# Nanobody mutants against a YgjP-like metallopeptidase domain

The target is a YgjP-like metallopeptidase domain-containing protein from the Chryseobacterium group.

Target sequence: MVIKWMEKRWGSCTRNGKITLNTELVKAPKVCIEYVMVHELCHLVIRNHTKDFYDLQAKIFPDWQKWKEKLEKTLA

Starting nanobody (VHH), numbered sequentially along the chain: EVQLVESGGGLVQTGDSLRLSCAASGSSIRYLNSAWFRQAPGKQRELVARVKSNGRTDYADFAKVRFTISRDTAKQTVYLQMSSLRPEDTAVYYCAVIDFGTPYWGQGTQVTVSS

Co-folded model of the target and the binder:
């Protein structure tokens, strides 16, 4: 029996820049998918979810919190 | 990756108060949803309280009057203030956060309320 609670992760990014998205994102509006892409691209610059990471993300995608909340509701 | 460590549990008497703490590391909790859950022997894990990244709070019915969730983002800590404790509050209490869709859990801290 395989427990798949890891499948709730929205995305990942390798050091080589390969971005992987959760298939559950097909349920979400395109803007939420764009948010996930921007989030993963920011990991090419800042690895951890520090204040600096969020400042970078906000510079690129200012309304990211709105879309994070939308995504949370969509995939809940 | 977020790591969570709960503390503050113990053995107390009916009517006592306790404050649980959850120290977070690895990510800033400023933008995360945080929660306390509990699990009594033989029961399913249940939500006690949640504080969203925007500061809004939600409580289970049994907790609304007696428990308060809070956080100090500068200290990277989530708290659960419990008052008027009852034997039925006996459980392992777990801290949880959701970081970019991934839930992270602490190890839990035991709270035992005697008659």

All structures and binding effects described here are model predictions, and none is an experimental result.

## Mutant 1: p.Gly101Asp

The change p.Gly101Asp falls in CDR3 of the binder, where the glycine only grazes target Lys8, Arg9 and Trp10. The calculation neither favors nor disfavors this mutant relative to the parent, the best design so far, which remains the starting sequence.

Asp101 rests against target Arg9 and Trp10 and hydrogen-bonds to the backbone of Trp10 and Gly11. Binder Arg50 gains contact with target Trp5, but the backbone of binder Tyr31 loses its hydrogen bond to target Lys68. The gains and the loss may offset each other.

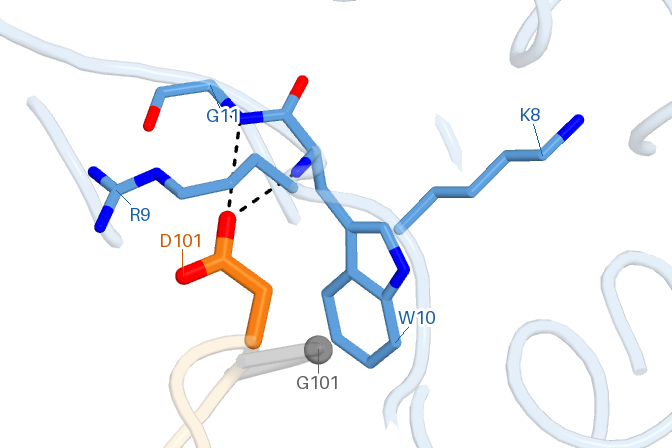
Close-up of p.Gly101Asp with target Lys8, Arg9, Trp10 and Gly11, showing the old residue in gray, the new side chain in orange and target residues in blue. Each close-up shows one of several predicted models, with close polar atoms joined by dashes; the text follows the consensus of the predictions, so the two can differ.

## Mutant 2: p.Leu32Tyr and p.Pro103Lys

In the parent, Leu32 of CDR1 brushes target Tyr54, and Pro103 of CDR3 brushes target Trp5. The pair p.Leu32Tyr and p.Pro103Lys is disfavored by the calculation and is dropped.

The mutant cannot be placed reliably on the target, so its contacts are unknown. Losing the rigid proline could loosen CDR3, or the larger tyrosine could disturb CDR1, but the two effects cannot be separated.

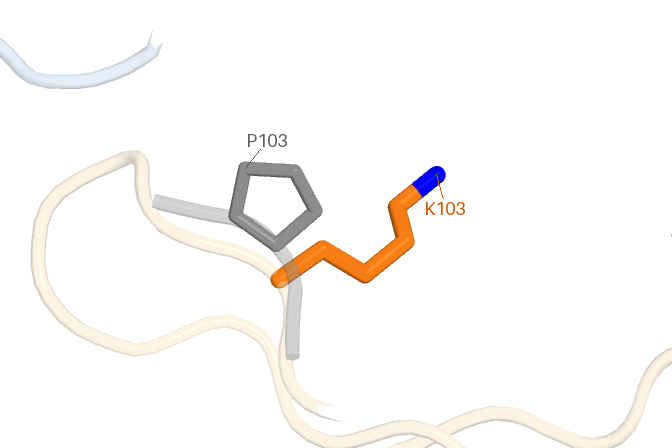
Close-up of p.Pro103Lys, with no target residue near enough to be drawn.

## Mutant 3: p.Tyr31Met and p.Asn33His

Both p.Tyr31Met and p.Asn33His lie in CDR1. Binder Tyr31 sits against target Tyr54, Trp64 and Gln65, with a backbone hydrogen bond to Lys68, while binder Asn33 hydrogen-bonds to target Glu72. The calculation disfavors the mutant, and the parent stands.

No dependable binding mode emerges. Flexible methionine may be a poor substitute for a flat ring beside the target's aromatic residues, although the histidine could equally be responsible.

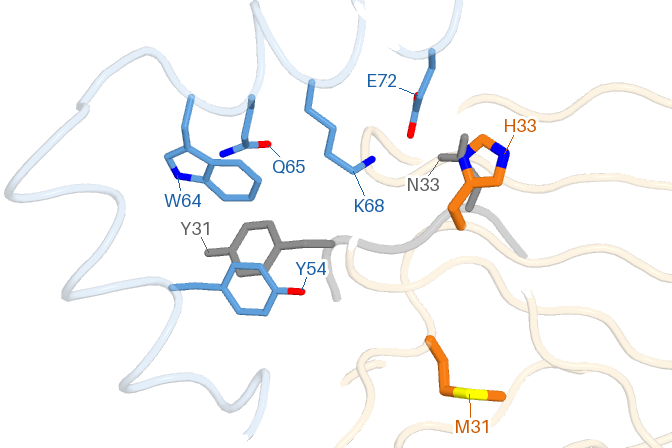
Close-up of p.Tyr31Met and p.Asn33His, laid onto the parent's pose, with target Tyr54, Trp64, Gln65, Lys68 and Glu72.

## Mutant 4: p.Ser28Ala and p.Phe100Trp

This mutant combines p.Ser28Ala in CDR1 with p.Phe100Trp in CDR3. Binder Ser28 shares a backbone-to-backbone hydrogen bond with target His49, and binder Phe100 nestles among target Trp10, Tyr35, Val36 and His39. The pair is favored by the calculation, and the mutant becomes the parent.

Ala28 keeps the backbone bond and adds contact with target Thr50 and Tyr54. Trp100 retains the phenylalanine's neighbors, extends to target Arg9 and His49, and hydrogen-bonds to Glu40 and the backbone of Gly11. Its larger ring and polar NH plausibly suit a site that mixes aromatic and polar groups, though the credit may be shared with Ala28. The improvement comes despite the loss of the hydrogen bonds from binder Tyr31 and Asn33 to target Lys68 and Glu72, respectively.

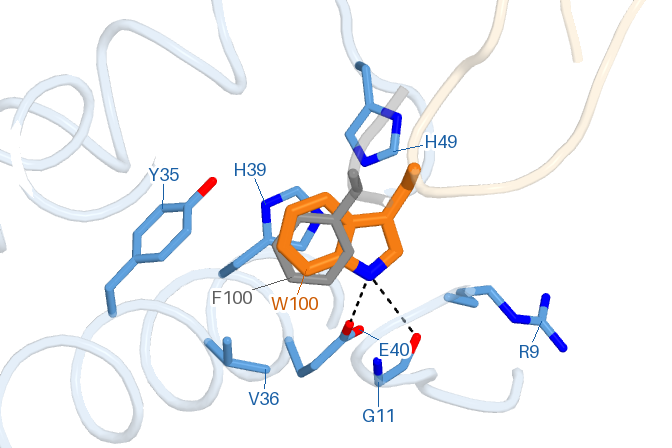
Close-up of p.Phe100Trp with target Arg9, Gly11, Tyr35, Val36, His39, Glu40 and His49.

## Mutant 5: p.Arg50Phe

Binder Arg50, in CDR2, leans on target Trp5. Its replacement, p.Arg50Phe, is strongly disfavored by the calculation and goes no further.

The model finds no trustworthy placement for this mutant. Arginine can lay its positive, flat guanidinium group over a tryptophan ring, and a shorter, uncharged phenylalanine may not reproduce that arrangement. Arg50 might also support the nanobody's own loops.

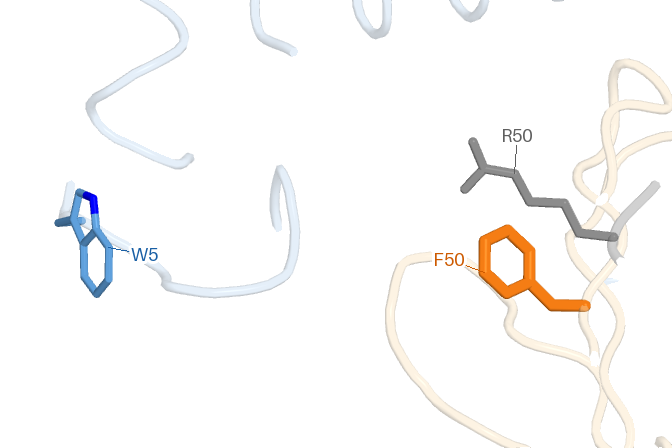
Close-up of p.Arg50Phe with target Trp5.

## Mutant 6: p.Gly26Gln and p.Tyr31Thr

The CDR1 changes p.Gly26Gln and p.Tyr31Thr replace a glycine at the fringe of target Asn48 and Thr50 and the tyrosine that meets target Tyr54, Trp64 and Gln65. The calculation disfavors them by a wide margin, so neither is kept.

The predicted complex is too uncertain to interpret. Threonine is probably too short to cover the aromatic patch, and glutamine may resist a backbone shape that glycine allows. As in mutant 3, the loss of Tyr31 accompanies a setback without being isolated as its cause.

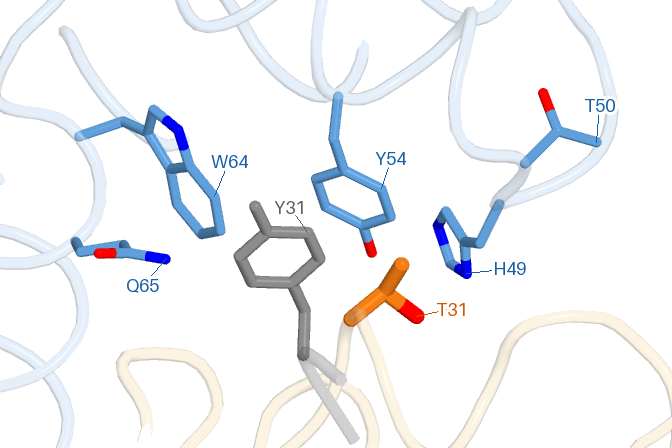
Close-up of p.Tyr31Thr with target His49, Thr50, Tyr54, Trp64 and Gln65.

## Mutant 7: p.Ser53Trp

In CDR2, p.Ser53Trp replaces a serine that has only marginal contact with target Lys68. The calculation favors this change, making the mutant the new parent.

Trp53 lies along a target helix, against Gln65, Lys68, Glu69 and Glu72, and hydrogen-bonds to Glu72. These polar residues carry methylene groups that a broad ring can cover, while the indole NH can pair with a carboxylate. That combination probably explains the gain over serine.

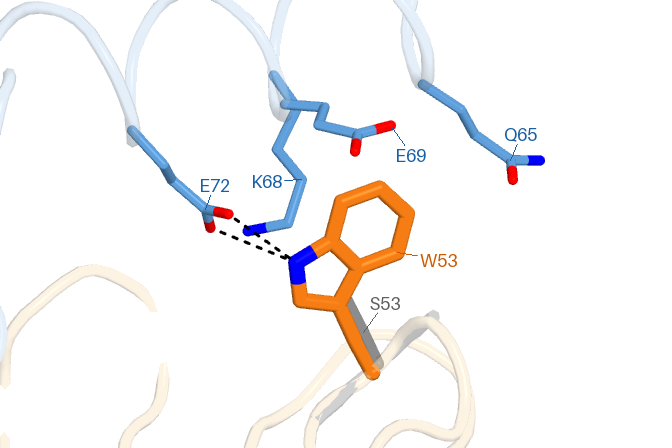
Close-up of p.Ser53Trp with target Gln65, Lys68, Glu69 and Glu72.

## Mutant 8: p.Ser34Asp

Binder Ser34, in CDR1, is just within reach of target Trp5. With p.Ser34Asp, the design is heavily disfavored by the calculation, and the parent is retained.

Without a credible docked structure, the contacts offer no explanation. One possibility is that this position is partly buried, where a carboxylate would shed water without finding a compensating partner.

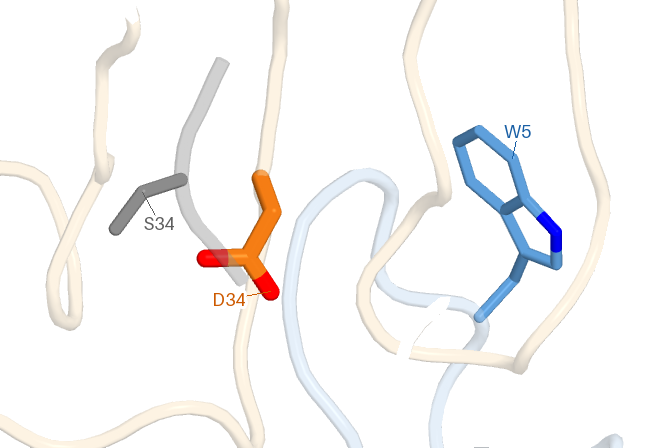
Close-up of p.Ser34Asp with target Trp5.

## Mutant 9: p.Ala28Tyr

The change p.Ala28Tyr returns to CDR1, where the parent's alanine touches target Thr50 and keeps its backbone hydrogen bond to His49. The mutant is favored by the calculation and takes over as parent.

Tyr28 preserves that bond while contacting target Thr50, Lys51 and Tyr54. Serine, alanine and tyrosine all make the backbone interaction, so the advantage likely comes from the extra surface the ring covers at the start of this target helix.

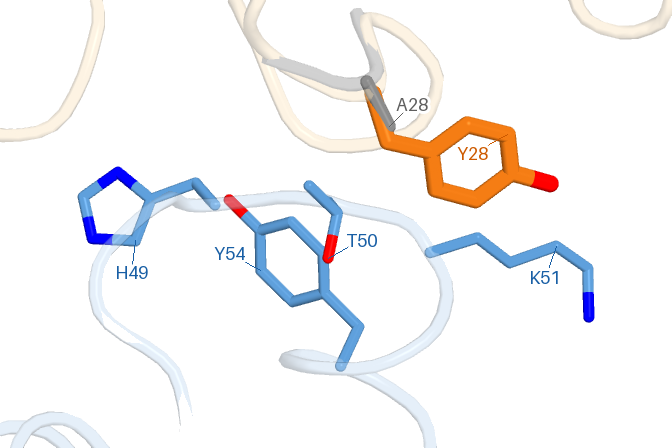
Close-up of p.Ala28Tyr with target His49, Thr50, Lys51 and Tyr54.

## Mutant 10: p.Ser27Gly and p.Trp100Asp

Here p.Ser27Gly accompanies p.Trp100Asp. Binder Ser27 rests on target His49. Binder Trp100 contacts target Arg9, Trp10, Tyr35, His39 and His49, with hydrogen bonds to Glu40 and the Gly11 backbone. The calculation disfavors the combination, which is discarded.

Gly27 hardly reaches His49. Asp100 still touches His49 and makes a backbone hydrogen bond to Arg9, but the tryptophan's other interactions vanish. Binder Thr102 also loses a hydrogen bond to target Arg9, while binder Tyr31 gains one to target Gln65. A small acid seems ill suited to an aromatic site containing Glu40, though the glycine may contribute too.

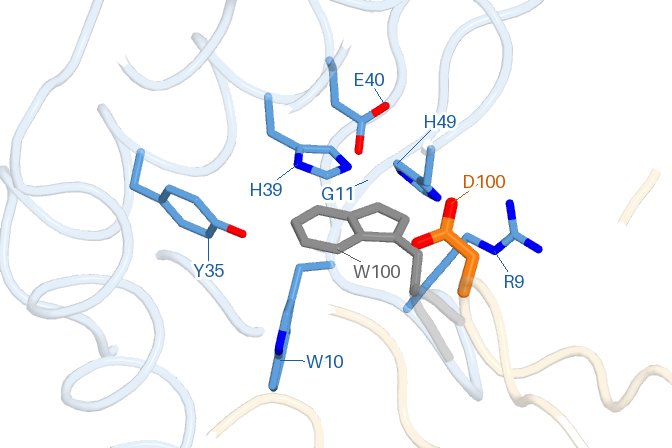
Close-up of p.Trp100Asp with target Arg9, Trp10, Gly11, Tyr35, His39, Glu40 and His49.

## Mutant 11: p.Ser27Tyr

The single change p.Ser27Tyr enlarges the CDR1 serine that sits against target His49. It is sharply disfavored by the calculation, and Ser27 stays.

Despite its size, Tyr27 only skims His49. Binder Val2, Tyr31 and Leu32 pick up interactions with target Asn48, Gln65 and His49, respectively. However, binder Trp100 loses its contact with His49 and its hydrogen bonds to Gly11 and Glu40. The ring appears to shift the interface at the expense of CDR3. Since glycine also loosens the His49 contact, serine may be close to the size this position needs.

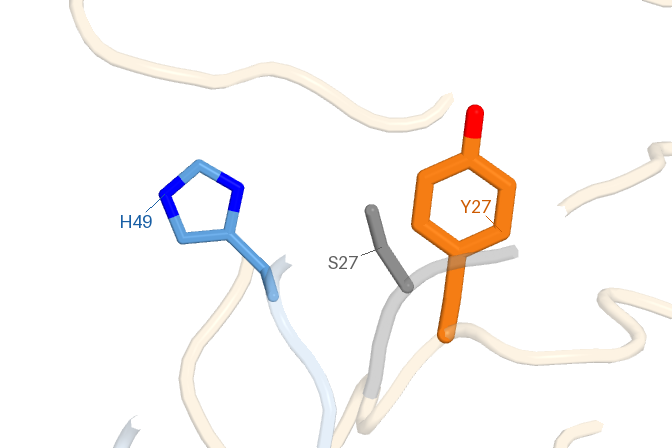
Close-up of p.Ser27Tyr with target His49.

## Mutant 12: p.Trp53Ser

The reversion p.Trp53Ser removes the CDR2 ring that contacts target Gln65, Lys68 and Glu69 and hydrogen-bonds to Glu72. The calculation disfavors it, leaving the parent in place.

Ser53 keeps only a faint contact with Lys68. This mirrors mutant 7 and suggests that covering the helix still matters with Tyr28 present.

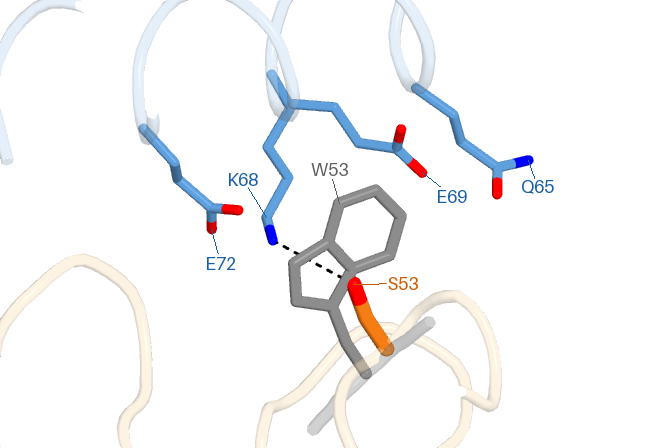
Close-up of p.Trp53Ser with target Gln65, Lys68, Glu69 and Glu72.

## Mutant 13: p.Asn33Asp and p.Ala96Ser

The changes p.Asn33Asp in CDR1 and p.Ala96Ser in CDR3 affect residues with no persistent target contact in the parent. Together they are favored by the calculation, and both are carried forward.

Ser96 remains out of steady contact, and Asp33 lies near target Glu72, a pairing of negative charges that would ordinarily be unhelpful. Meanwhile, binder Lys52 gains a salt bridge with Glu72. Asp33 might help position that lysine, or Ser96 might adjust CDR3. The new residues' own contacts do not explain the gain, and neither change is tested alone.

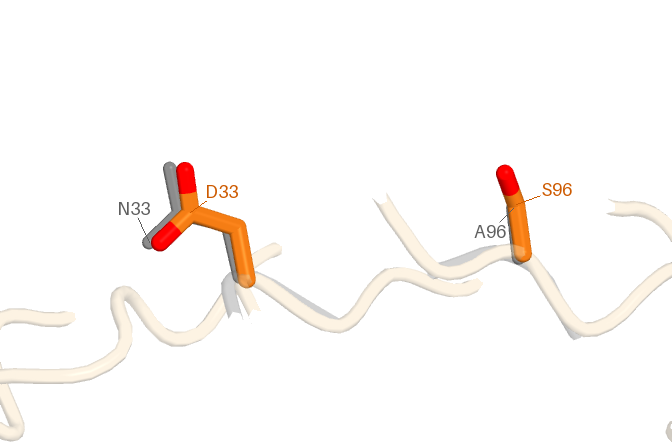
Close-up of p.Asn33Asp and p.Ala96Ser, with no target residue near enough to be drawn.

## Mutant 14: p.Leu32Tyr and p.Asn54Ala

This time p.Leu32Tyr is paired with p.Asn54Ala in CDR2. Binder Leu32 lightly touches target Tyr54, and binder Asn54 lightly touches target Glu69. The mutant is strongly disfavored by the calculation and is set aside.

Tyr32 now contacts target His49, and Ala54 remains on the edge of Glu69, which does little to explain so large a drop. Both mutants containing Tyr32 fare poorly, hinting that it disturbs CDR1, but each carries a second change.

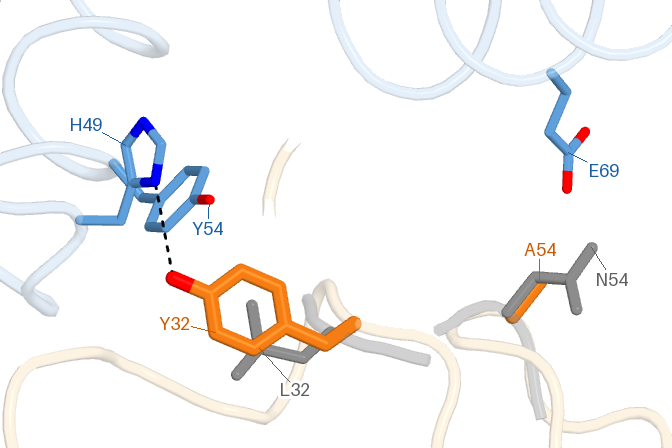
Close-up of p.Leu32Tyr and p.Asn54Ala with target His49, Tyr54 and Glu69.

## Mutant 15: p.Trp53Ser

The change p.Trp53Ser is now made in the parent carrying Asp33 and Ser96. Here Trp53 covers target Gln65, Lys68, Glu69 and Glu72 and hydrogen-bonds to the last of these. The calculation strongly disfavors the reversion, so the tryptophan remains.

Ser53 again scarcely meets Lys68. Binder Trp100 gains contact with target Val36, but binder Ser27 loses contact with target His49. These distant shifts suggest that Trp53 also helps set how the whole nanobody sits.

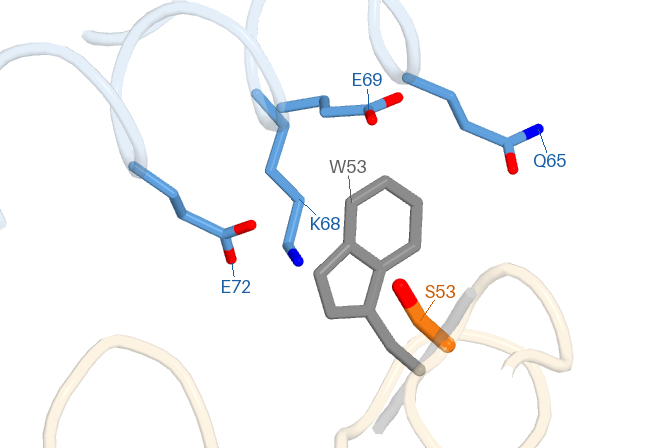
Close-up of p.Trp53Ser with target Gln65, Lys68, Glu69 and Glu72.

## Mutant 16: p.Trp53Ser and p.Trp100Phe

Together, p.Trp53Ser and p.Trp100Phe restore the starting residues at these positions. Binder Trp53 spans target Gln65, Lys68, Glu69 and Glu72, hydrogen-bonding to Glu72. Binder Trp100 contacts target Trp10, Tyr35, His39 and His49 and hydrogen-bonds to Glu40 and the Gly11 backbone. The mutant is heavily disfavored by the calculation, and the parent is kept.

Ser53 merely brushes Gln65 and Lys68. Phe100 sits among Trp10, Tyr35, Val36 and His39, without the hydrogen bonds or the His49 contact. Binder Ser27 also leaves target His49, and binder Thr102 trades its hydrogen bond to target Arg9 for one to the Lys8 backbone. A salt bridge from binder Asp33 to target Lys68 and a hydrogen bond from binder Asn54 to target Glu69 apparently cannot compensate. Because p.Trp53Ser alone causes a large drop, the cost of p.Trp100Phe remains uncertain.

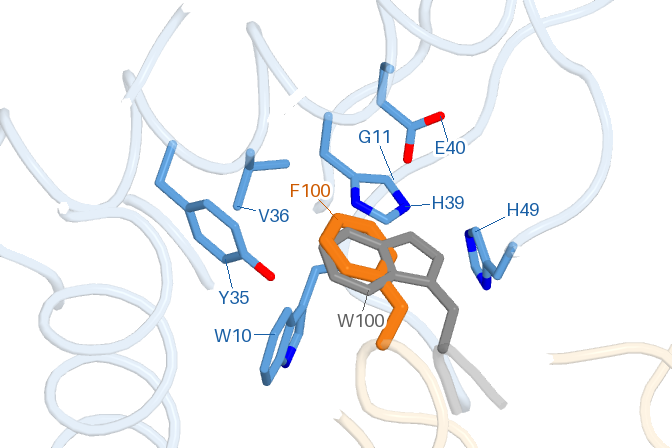
Close-up of p.Trp100Phe with target Trp10, Gly11, Tyr35, Val36, His39, Glu40 and His49.

## The final design

Mutant 13 is the best design overall. Relative to the start, it carries p.Ser28Tyr, p.Asn33Asp, p.Ser53Trp, p.Ala96Ser and p.Phe100Trp. The calculation strongly favors it over the starting nanobody and predicts its interface with confidence.

Final sequence: EVQLVESGGGLVQTGDSLRLSCAASGSYIRYLDSAWFRQAPGKQRELVARVKWNGRTDYADFAKVRFTISRDTAKQTVYLQMSSLRPEDTAVYYCSVIDWGTPYWGQGTQVTVSS

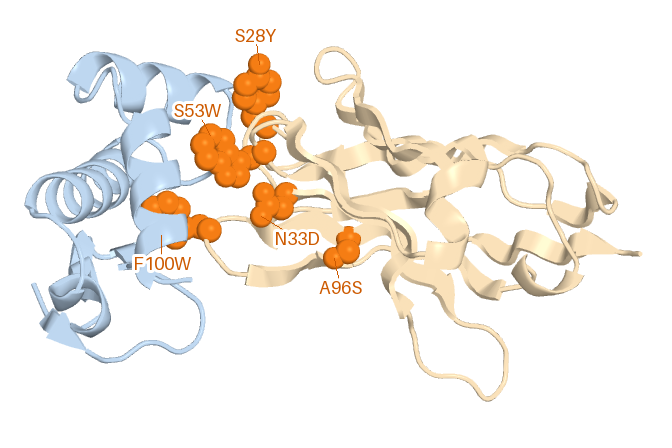
The whole final complex, with the target in pale blue, the binder in pale orange and side chains that differ from the start as orange spheres.

## What this target wants from a binder

The predictions favor aromatic side chains from all three binder loops. The clearest evidence is for tryptophan at position 53, covering the target helix from Gln65 to Glu72, and tyrosine at 28, against target Thr50, Lys51 and Tyr54. Tryptophan at 100 appears to suit the site formed by target Trp10, Tyr35, His39 and His49, with hydrogen bonds to Gly11 and Glu40. Tyrosine at 31 meets target Tyr54 and Trp64. Positions 100 and 31, however, are only ever changed alongside others.

Smaller and polar groups complete the modelled interface. Target His49 is held by binder Ser27, Asp99 and the backbone of residue 28. Binder Lys52 pairs with target Glu72 in the design carrying Asp33 and Ser96, and binder Thr102 hydrogen-bonds to target Arg9.

The predictions argue against tyrosine at binder position 27, aspartate at 34, phenylalanine at 50 and serine at 53. More tentatively, they discourage tyrosine at 32 and the loss of the ring at 31 or 100. They favor added bulk where it covers more target surface while leaving the existing contacts in place.